Fitting a helical minibinder to CheD

How does a small protein grip a surface where greasy side chains, charged groups and exposed backbone lie side by side? Covering hydrocarbon is favorable, but a polar group stripped of water needs a new partner. That is the problem posed by this site on the chemoreceptor glutamine deamidase CheD from Massilia cavernae.

Target sequence: MAATLLRVATGELRIGRGQEVLSALLGSCVGVGMLWPEGGCCGLAHCLLPESPEPGTRMGARYVNHAVPSLLAMMGVRAQDRHQVQVILAGGARMLGRSGISSAIGQLNIDAAHKALAAHGLVLAHIEAGGRRGRTLSVDCARRSYEVRPISTEFDHART

The starting binder has 64 residues in two helices: MSRRERRREREFLREYLTELRRTAELLEELAKRAGGDERRLVLELYRDVKEDFAFLKRLVRRSR

Computed backbone of the complex, before any changes:
Amino acid sequence: MAATLLRVATGELRIGRGQEVLSALLGSCVGVGMLWPEGGCCGLAHCLLPESPEPGTRMGARYVNHAVPSLLAMMGVRAQDRHQVQVILAGGARMLGRSGISSAIGQLNIDAAHKALAAHGLVLAHIEAGGRRGRTLSVDCARRSYEVRPISTEFDHART
Amino acid sequence: MSRRERRREREFLREYLTELRRTAELLEELAKRAGGDERRLVLELYRDVKEDFAFLKRLVRRSR
């Protein structure tokens, strides 16, 4: 069977099954990938911002603190099943090397991800985050595997 | 770096440029609903993302 590639855009999340491969291009955004072999599915959230300051917002991937519980809910992971979930964290790079809030957001997203995973009793299987290189995270549902592929180029532009 | 690696990097950068545009749109939308310190943070990030987009757009056009 041929694999079906599903791109997960900024602020989106997707659940994959069967021959689906979930993929996200990550700069300062973080990707939270989940493999749950016992439940027959995987997930990937492409998060833009660290934590939502607004109360009441629960579902979605724009904020890291909402994305983690959203993935669990959409995958059907119950509290007793959480130990079966393999979590992958990638992205959060400082690609362009500028000073300013956009250069710091990557680390803030990484920090928010650690906090959210701990709050939901999840343990990281793999992390490739930070640094200066952009990355692609792929989560292969059928193979029960993941790949993080950094680009070779670091940008030298330290603007302003 | 091989030709295949250069091609992959150019493709990544073009896709990332599209993601930056989408990011600016999402931040603009969030700013309409945000207030106080959240709005300030969102607007600062929006400005930075637009600057990143403009810089990267020039870079991608030069690396044919």
């Amino acid at each position: 069977m041929a694999a079906t590639l599903l791109r997960v855009a900024t602020g989106e999340l997707r659940i994959g099954r069967g021959q689906e491969v979930l993929s996200a291009l990550l700069g300062s955004c973080v990707g939270v990938g989940m493999l749950w072999p016992e439940g027959g599915c995987c997930g990937l959230a492409h998060c833009l911002l660290p934590e939502s300051p607004e109360p009441g917002t629960r579902m979605g991937a724009r904020y890291v603190n909402h994305a983690v519980p959203s993935l669990l809910a959409m995958m059907g992971v119950r509290a007793q099943d959480r130990h079966q979930v393999q979590v992958i964290l990638a992205g959060g790079a400082r690609m362009l090397g500028r000073s300013g809030i956009s250069s710091a957001i990557g680390q803030l997203n990484i920090d928010a991800a650690h906090k959210a995973l701990a709050a939901h009793g999840l343990v990281l299987a793999h992390i490739e985050a930070g640094g200066r290189r952009g990355r692609t995270l792929s989560v292969d549902c059928a193979r029960r595997s993941y790949e993080v592929r950094p680009i070779s180029t670091e940008f030298d532009h330290a603007r302003t | 770096m091989s030709r295949r690696e250069r091609r992959r990097e150019r493709e990544f950068l073009r896709e990332y440029l599209t993601e930056l545009r989408r990011t600016a749109e999402l931040l603009e939308e969030l700013a309409k609903r945000a207030g106080g310190d959240e709005r300030r943070l969102v607007l600062e990030l929006y400005r930075d993302v637009k600057e990143d987009f403009a810089f990267l757009k020039r870079l991608v056009r030069r690396s044919r």

Every structure and binding effect here is computed, and none is measured. Each step mutates the reference, the best design so far, and is compared with it.

Problem: What do E15M and L30K do? Binder Glu15 forms a salt bridge with target Arg7 and rests on Leu25, while binder Leu30 grazes target Leu49, Arg62 and Tyr63.

Solution: They are predicted to weaken binding greatly, and no reliable pose emerges. Losing the bridge or placing lysine near Arg62 could each be responsible.

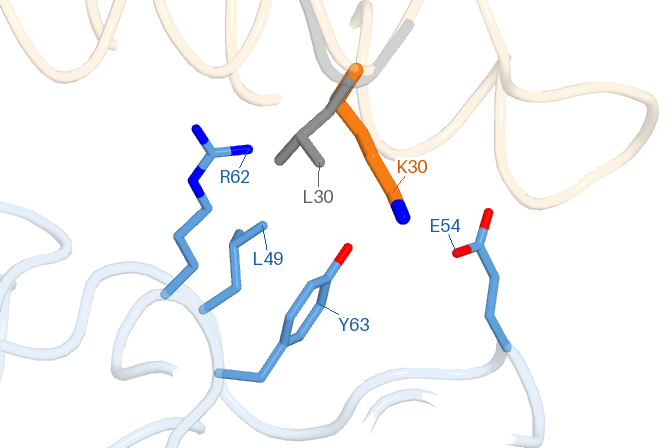
L30K overlaid on the earlier pose, with the old side chain gray, the new one orange, and target Leu49, Glu54, Arg62 and Tyr63 blue. These views use one predicted model apiece and draw its polar contacts as dashes; a bond that most other predictions lack is treated as absent in the text.

Problem: Binder Glu29 pairs with target Arg62. What follows from shortening it with E29D?

Solution: Predicted binding is essentially unchanged, and the reference stays. Asp29 makes no lasting contact, so this salt bridge seems dispensable.

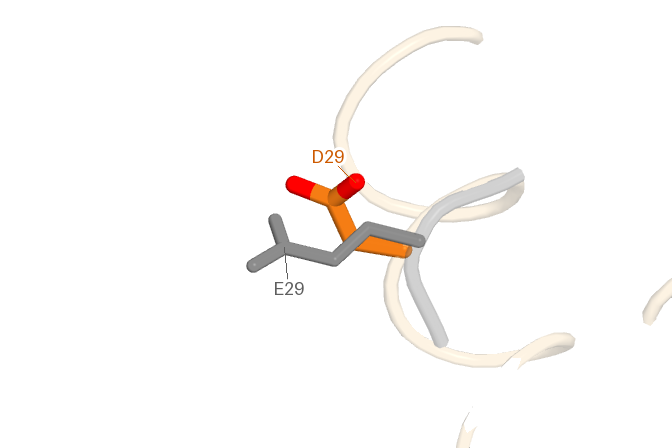
E29D, with the old binder overlaid on the new pose and no target residue near enough to draw.

Problem: Binder Leu26 lies against target Thr10 and Leu48. Does its isomer, through L26I, behave differently?

Solution: The mutation is predicted to strengthen binding and enters the reference. Ile26 keeps both contacts and adds target Arg62, suggesting that its branching fits this patch better.

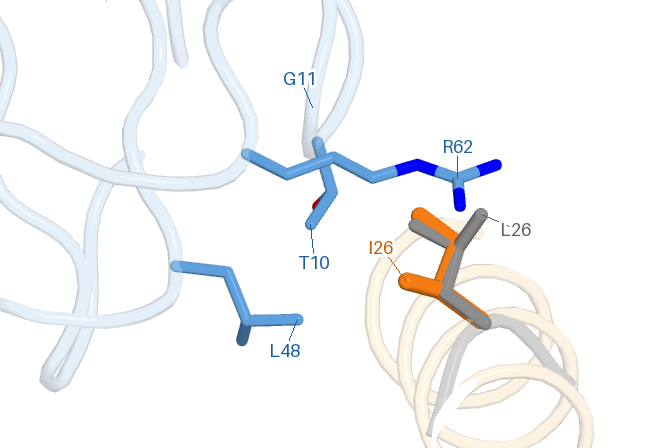
L26I beside target Thr10, Gly11, Leu48 and Arg62.

Problem: How do F12M and E38Y fare? Binder Phe12 nestles among target Leu25, Gly134, Arg135 and Ile151. Binder Glu38 touches target Pro53 and hydrogen-bonds to Tyr63.

Solution: The pair is predicted to weaken binding. Tyr38 preserves its contacts, but Met12 retains only Ile151, so the missing phenyl ring is the likelier cause.

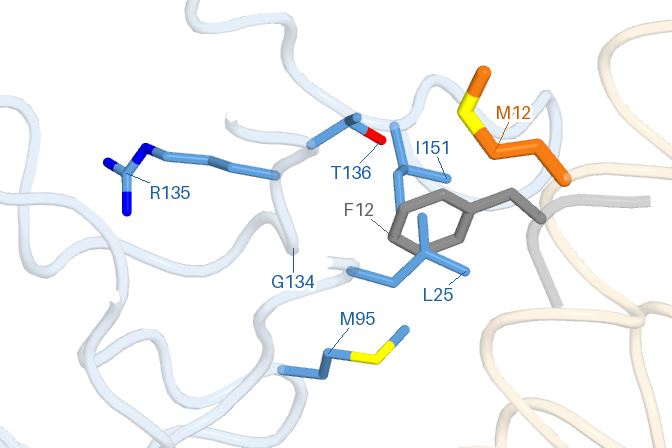
F12M among target Leu25, Gly134, Arg135 and Ile151.

Problem: What about E38H with D52W? Binder Glu38 still meets target Pro53 and Tyr63, and binder Asp52 touches target Leu96 and pairs with Arg98.

Solution: Together they are predicted to strengthen binding, and both are carried forward. His38 keeps the hydrogen bond and adds packing on Tyr63. Trp52 gives up the salt bridge, covers target Leu96 and Phe155, and bonds to the Met95 backbone. Either could supply the gain.

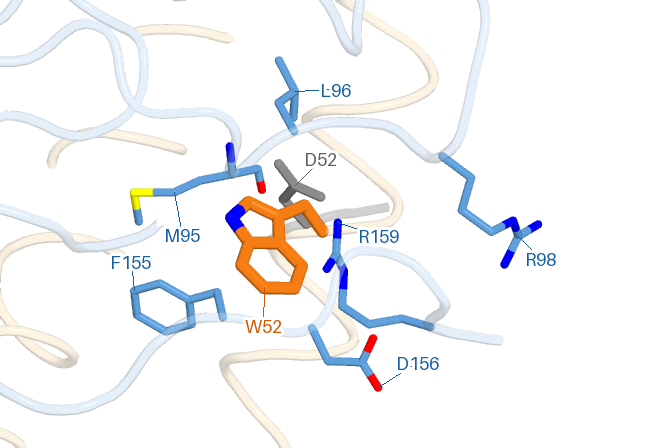
D52W near target Met95, Leu96, Arg98 and Phe155.

Problem: Binder Tyr16 covers target Leu25 and Met95, and binder Glu29 pairs with target Arg62. What happens with Y16H and E29M?

Solution: They are predicted to weaken binding sharply. His16 loses Met95, Met29 only brushes Arg62, and binder Phe12 loses much of its packing. Since the bridge proved expendable earlier, suspicion falls on the smaller, more polar ring.

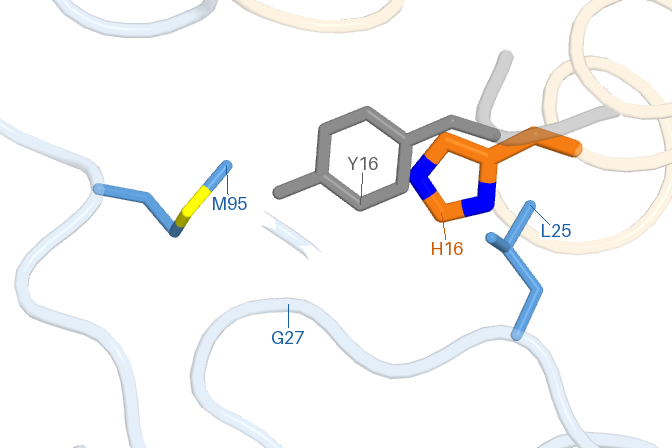
Y16H beside target Leu25, Gly27 and Met95.

Problem: What comes of E9N and V49F? Binder Glu9 touches target Ile151 and hydrogen-bonds to Ser152 and Thr153, while binder Val49 touches target Leu96.

Solution: The combination is predicted to weaken binding. Both new residues barely reach the target. Asparagine may be too short for those bonds, and the bulk of Phe49 buys no packing.

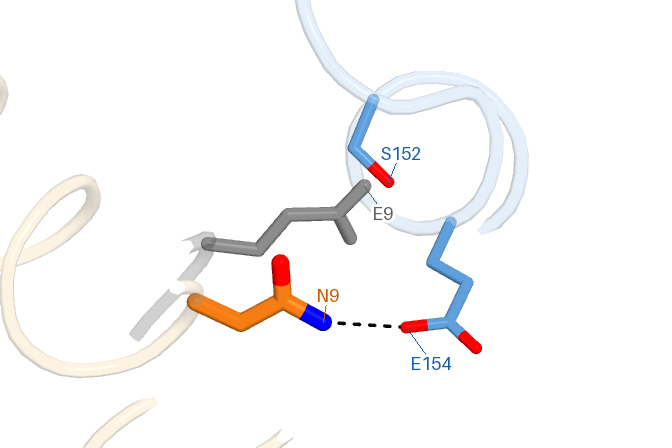
E9N near target Ser152 and Glu154, with the old binder overlaid on the new pose.

Problem: Binder Glu19 touches target Ala9 and hydrogen-bonds to the side chain and backbone of Thr10. Binder His38 engages target Pro53 and Tyr63. Where do E19F and H38V lead?

Solution: They are predicted to weaken binding severely, leaving no trustworthy pose. Neither new side chain can replace the hydrogen bonds, which may explain the loss.

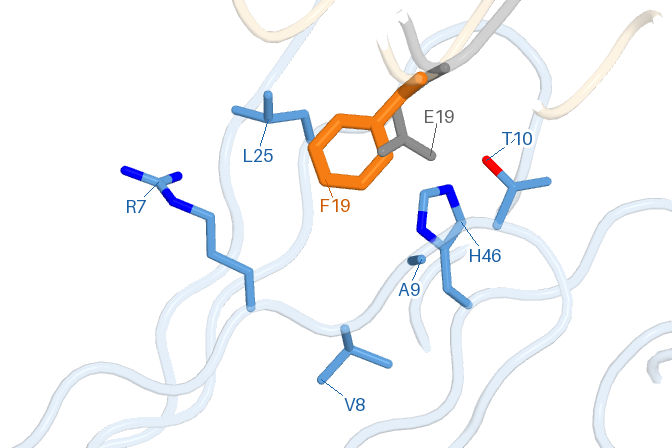
E19F near target Ala9, Thr10, Leu25 and His46.

Problem: Binder Glu44 leans on target Ile101. What does E44M change?

Solution: Predicted binding holds level, and the mutation is not kept. Met44 leans on the same residue, so the charge appears to matter little.

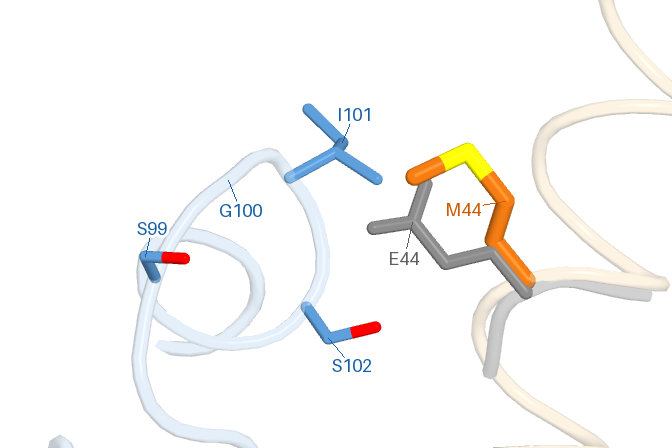
E44M near target Ser99, Ile101 and Ser102.

Problem: Binder Leu27 touches target Leu48, and binder Glu44 touches target Ile101. How do L27P and E44R play out?

Solution: This pair is predicted to weaken binding greatly. The pose shifts, Pro27 loses steady contact, and Arg44 meets target Ser103. Proline lacks a backbone NH and probably disrupts the first helix, although arginine may contribute.

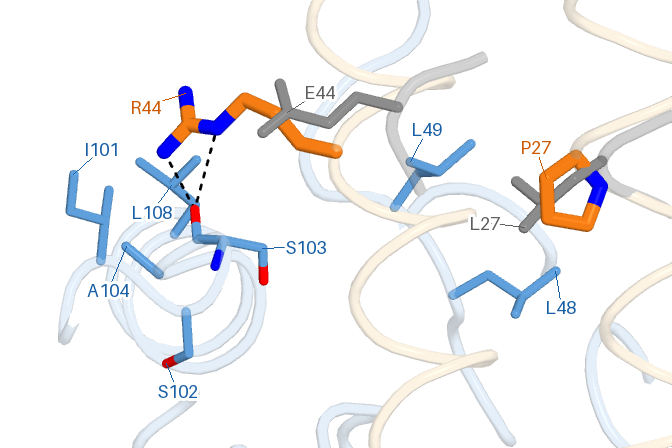
L27P and E44R with target Leu48, Leu49, Ile101 and Ser103.

Problem: What do M1F and R22F bring? Binder Met1 skims target Thr153. Binder Arg22 packs along target Ala9, Thr10 and Glu12, bonding to the Thr10 backbone and pairing with Glu12.

Solution: They are predicted to weaken binding. Phe1 reaches target Ser152, but Phe22 holds nothing steadily, so losing arginine's polar contacts is the plausible cost.

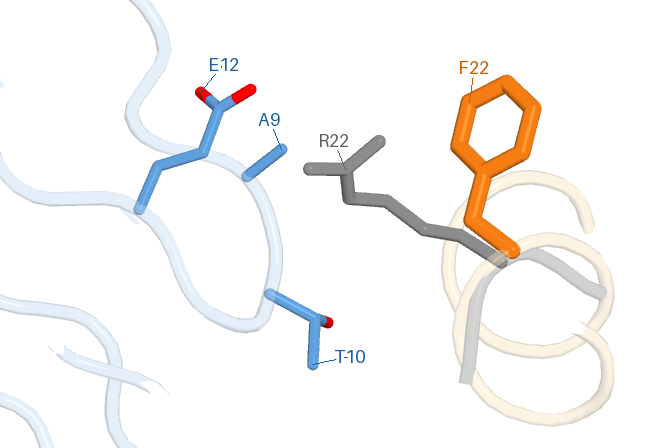
R22F beside target Ala9, Thr10 and Glu12.

Problem: Binder Glu9 bonds to target Ser152 and Thr153, and binder Leu27 touches target Leu48. What is the effect of E9M and L27M?

Solution: These mutations are predicted to weaken binding. Met27 adds target Leu49, but Met9 merely grazes Ala158. As with asparagine, the lost hydrogen bonds seem to matter.

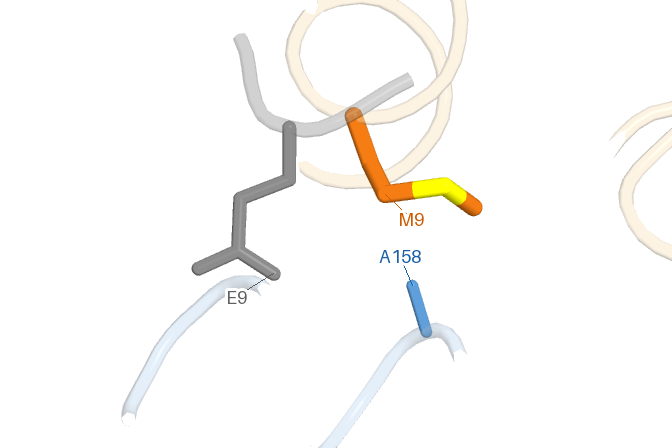
E9M near target Ala158, with the old binder overlaid on the new pose.

Problem: Binder Leu45 sits against target Ser102 and Ile105. What does L45E do?

Solution: It is predicted to weaken binding. Glu45 keeps Ile105 and bonds to target Ser28 and Ser103, but the pose moves and binder Glu9 loses backbone bonds. The new bonds probably cannot repay burying a charge.

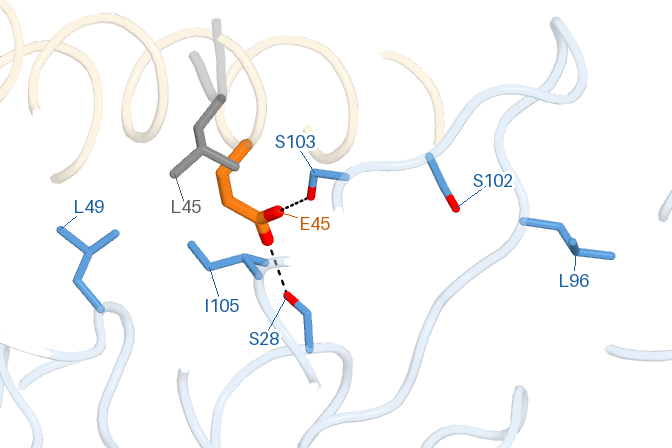
L45E among target Ser28, Ser102, Ser103 and Ile105.

Problem: How do T23Q and W52N compare? Binder Thr23 touches target Leu48, while binder Trp52 covers target Leu96 and Phe155 and bonds to the Met95 backbone.

Solution: The pair is predicted to strengthen binding and joins the reference. Gln23 spans Leu48 and target Thr10, and Asn52 keeps Leu96 while bonding to target Arg159. The credit cannot be divided, but a large ring at 52 appears unnecessary.

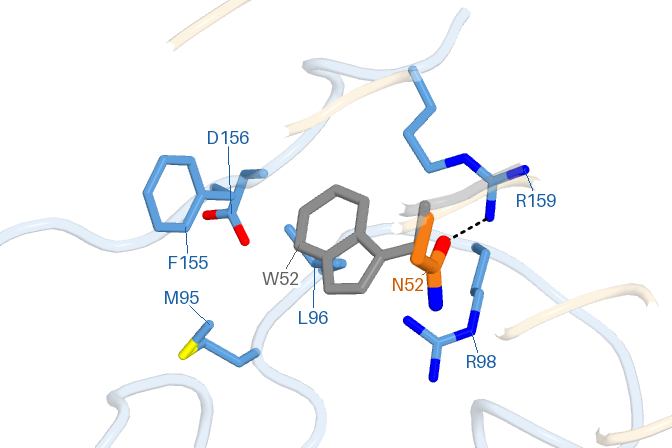
W52N near target Met95, Leu96, Phe155 and Arg159.

Problem: Binder Glu19 bonds to target Thr10, and binder Ile26 packs against target Thr10, Leu48 and Arg62. What results from E19L and I26D?

Solution: They are predicted to weaken binding drastically, with no dependable pose. One removes a hydrogen-bond acceptor and the other puts charge against Leu48, and either could be costly.

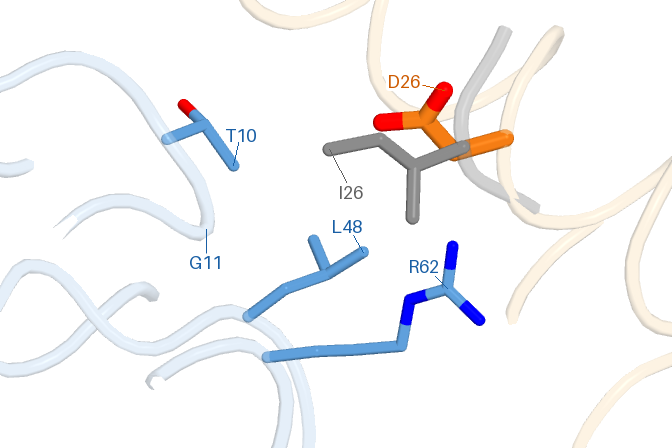
I26D near target Thr10, Gly11, Leu48 and Arg62.

Problem: What of Y16N with E19I? Binder Tyr16 covers target Leu25, Gly27 and Met95, and binder Glu19 bonds to target Thr10.

Solution: The two are predicted to weaken binding greatly. Asn16 scarcely reaches Leu25, and Ile19 rests on Leu25 without the Thr10 bonds. Lost packing and lost bonds likely both count.

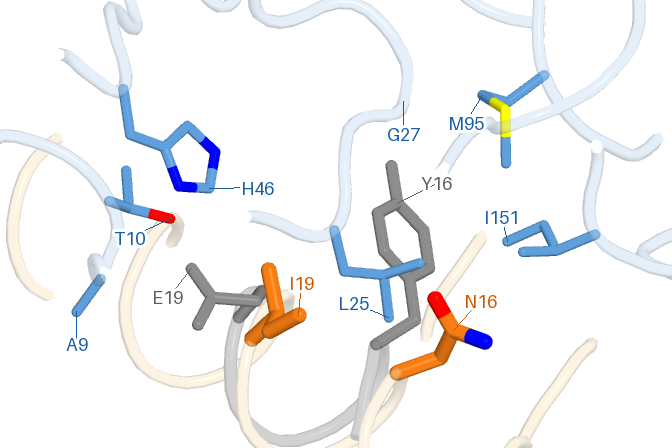
Y16N and E19I with target Thr10, Leu25, Gly27 and Met95.

Problem: Binder Glu44 still touches target Ile101. How does E44M fare in the present reference?

Solution: Predicted binding is about the same, so Glu44 stays. Methionine again appears simply to reproduce the Ile101 contact.

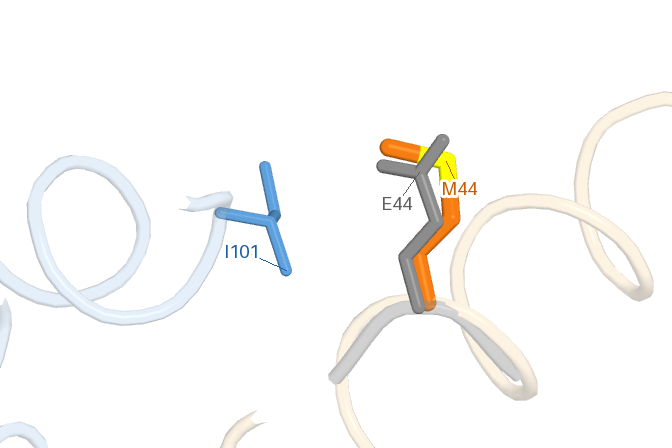
E44M beside target Ile101.

Problem: With binder Glu19 bonded to target Thr10 and binder Glu44 on target Ile101, what do E19Y and E44Q do?

Solution: They are predicted to weaken binding. Gln44 keeps Ile101 and bonds to target Ser99. Tyr19 packs against target Ala9, Leu25 and His46, which apparently does not make up for the Thr10 bonds.

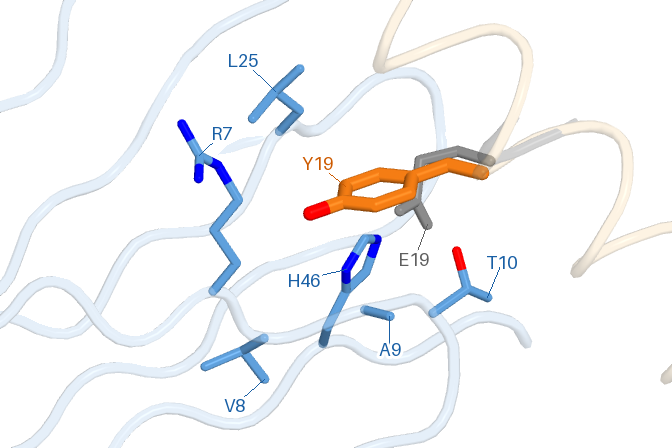
E19Y among target Ala9, Thr10, Leu25 and His46.

The best design carries T23Q, L26I, E38H and D52N. It has a confidently modelled interface and is predicted to bind far more strongly than the start.

Final sequence: MSRRERRREREFLREYLTELRRQAEILEELAKRAGGDHRRLVLELYRDVKENFAFLKRLVRRSR

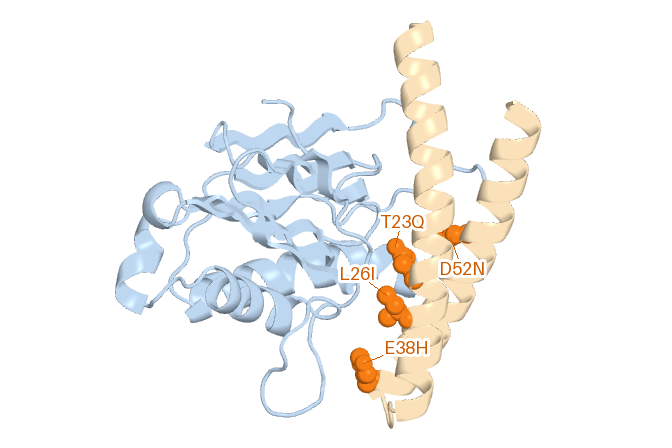
The final complex, with the target pale blue, the binder pale orange and side chains that differ from the start as orange spheres.

What does this target want? The predictions favor aromatic rings at binder positions 12 and 16 over target Leu25 and Met95, isoleucine at 26 against target Leu48, and leucine at 45 against target Ile105. Around this packing they favor binder Glu9 bonding to target Thr153, binder Glu19 bonding to target Thr10, and arginine at 22 beside that same threonine. Binder Gln23, His38 and Asn52 suit the target's Leu48, Tyr63 and Arg159 respectively, while positions 29 and 44 allow some latitude.

The predictions disfavor smaller replacements for the two rings, greasy substitutes for the hydrogen-bonding residues, acids at 26 or 45, and proline within the helix. Most of these lessons come from paired mutations, so the preferences at 26 and 45, each changed alone, are the most direct.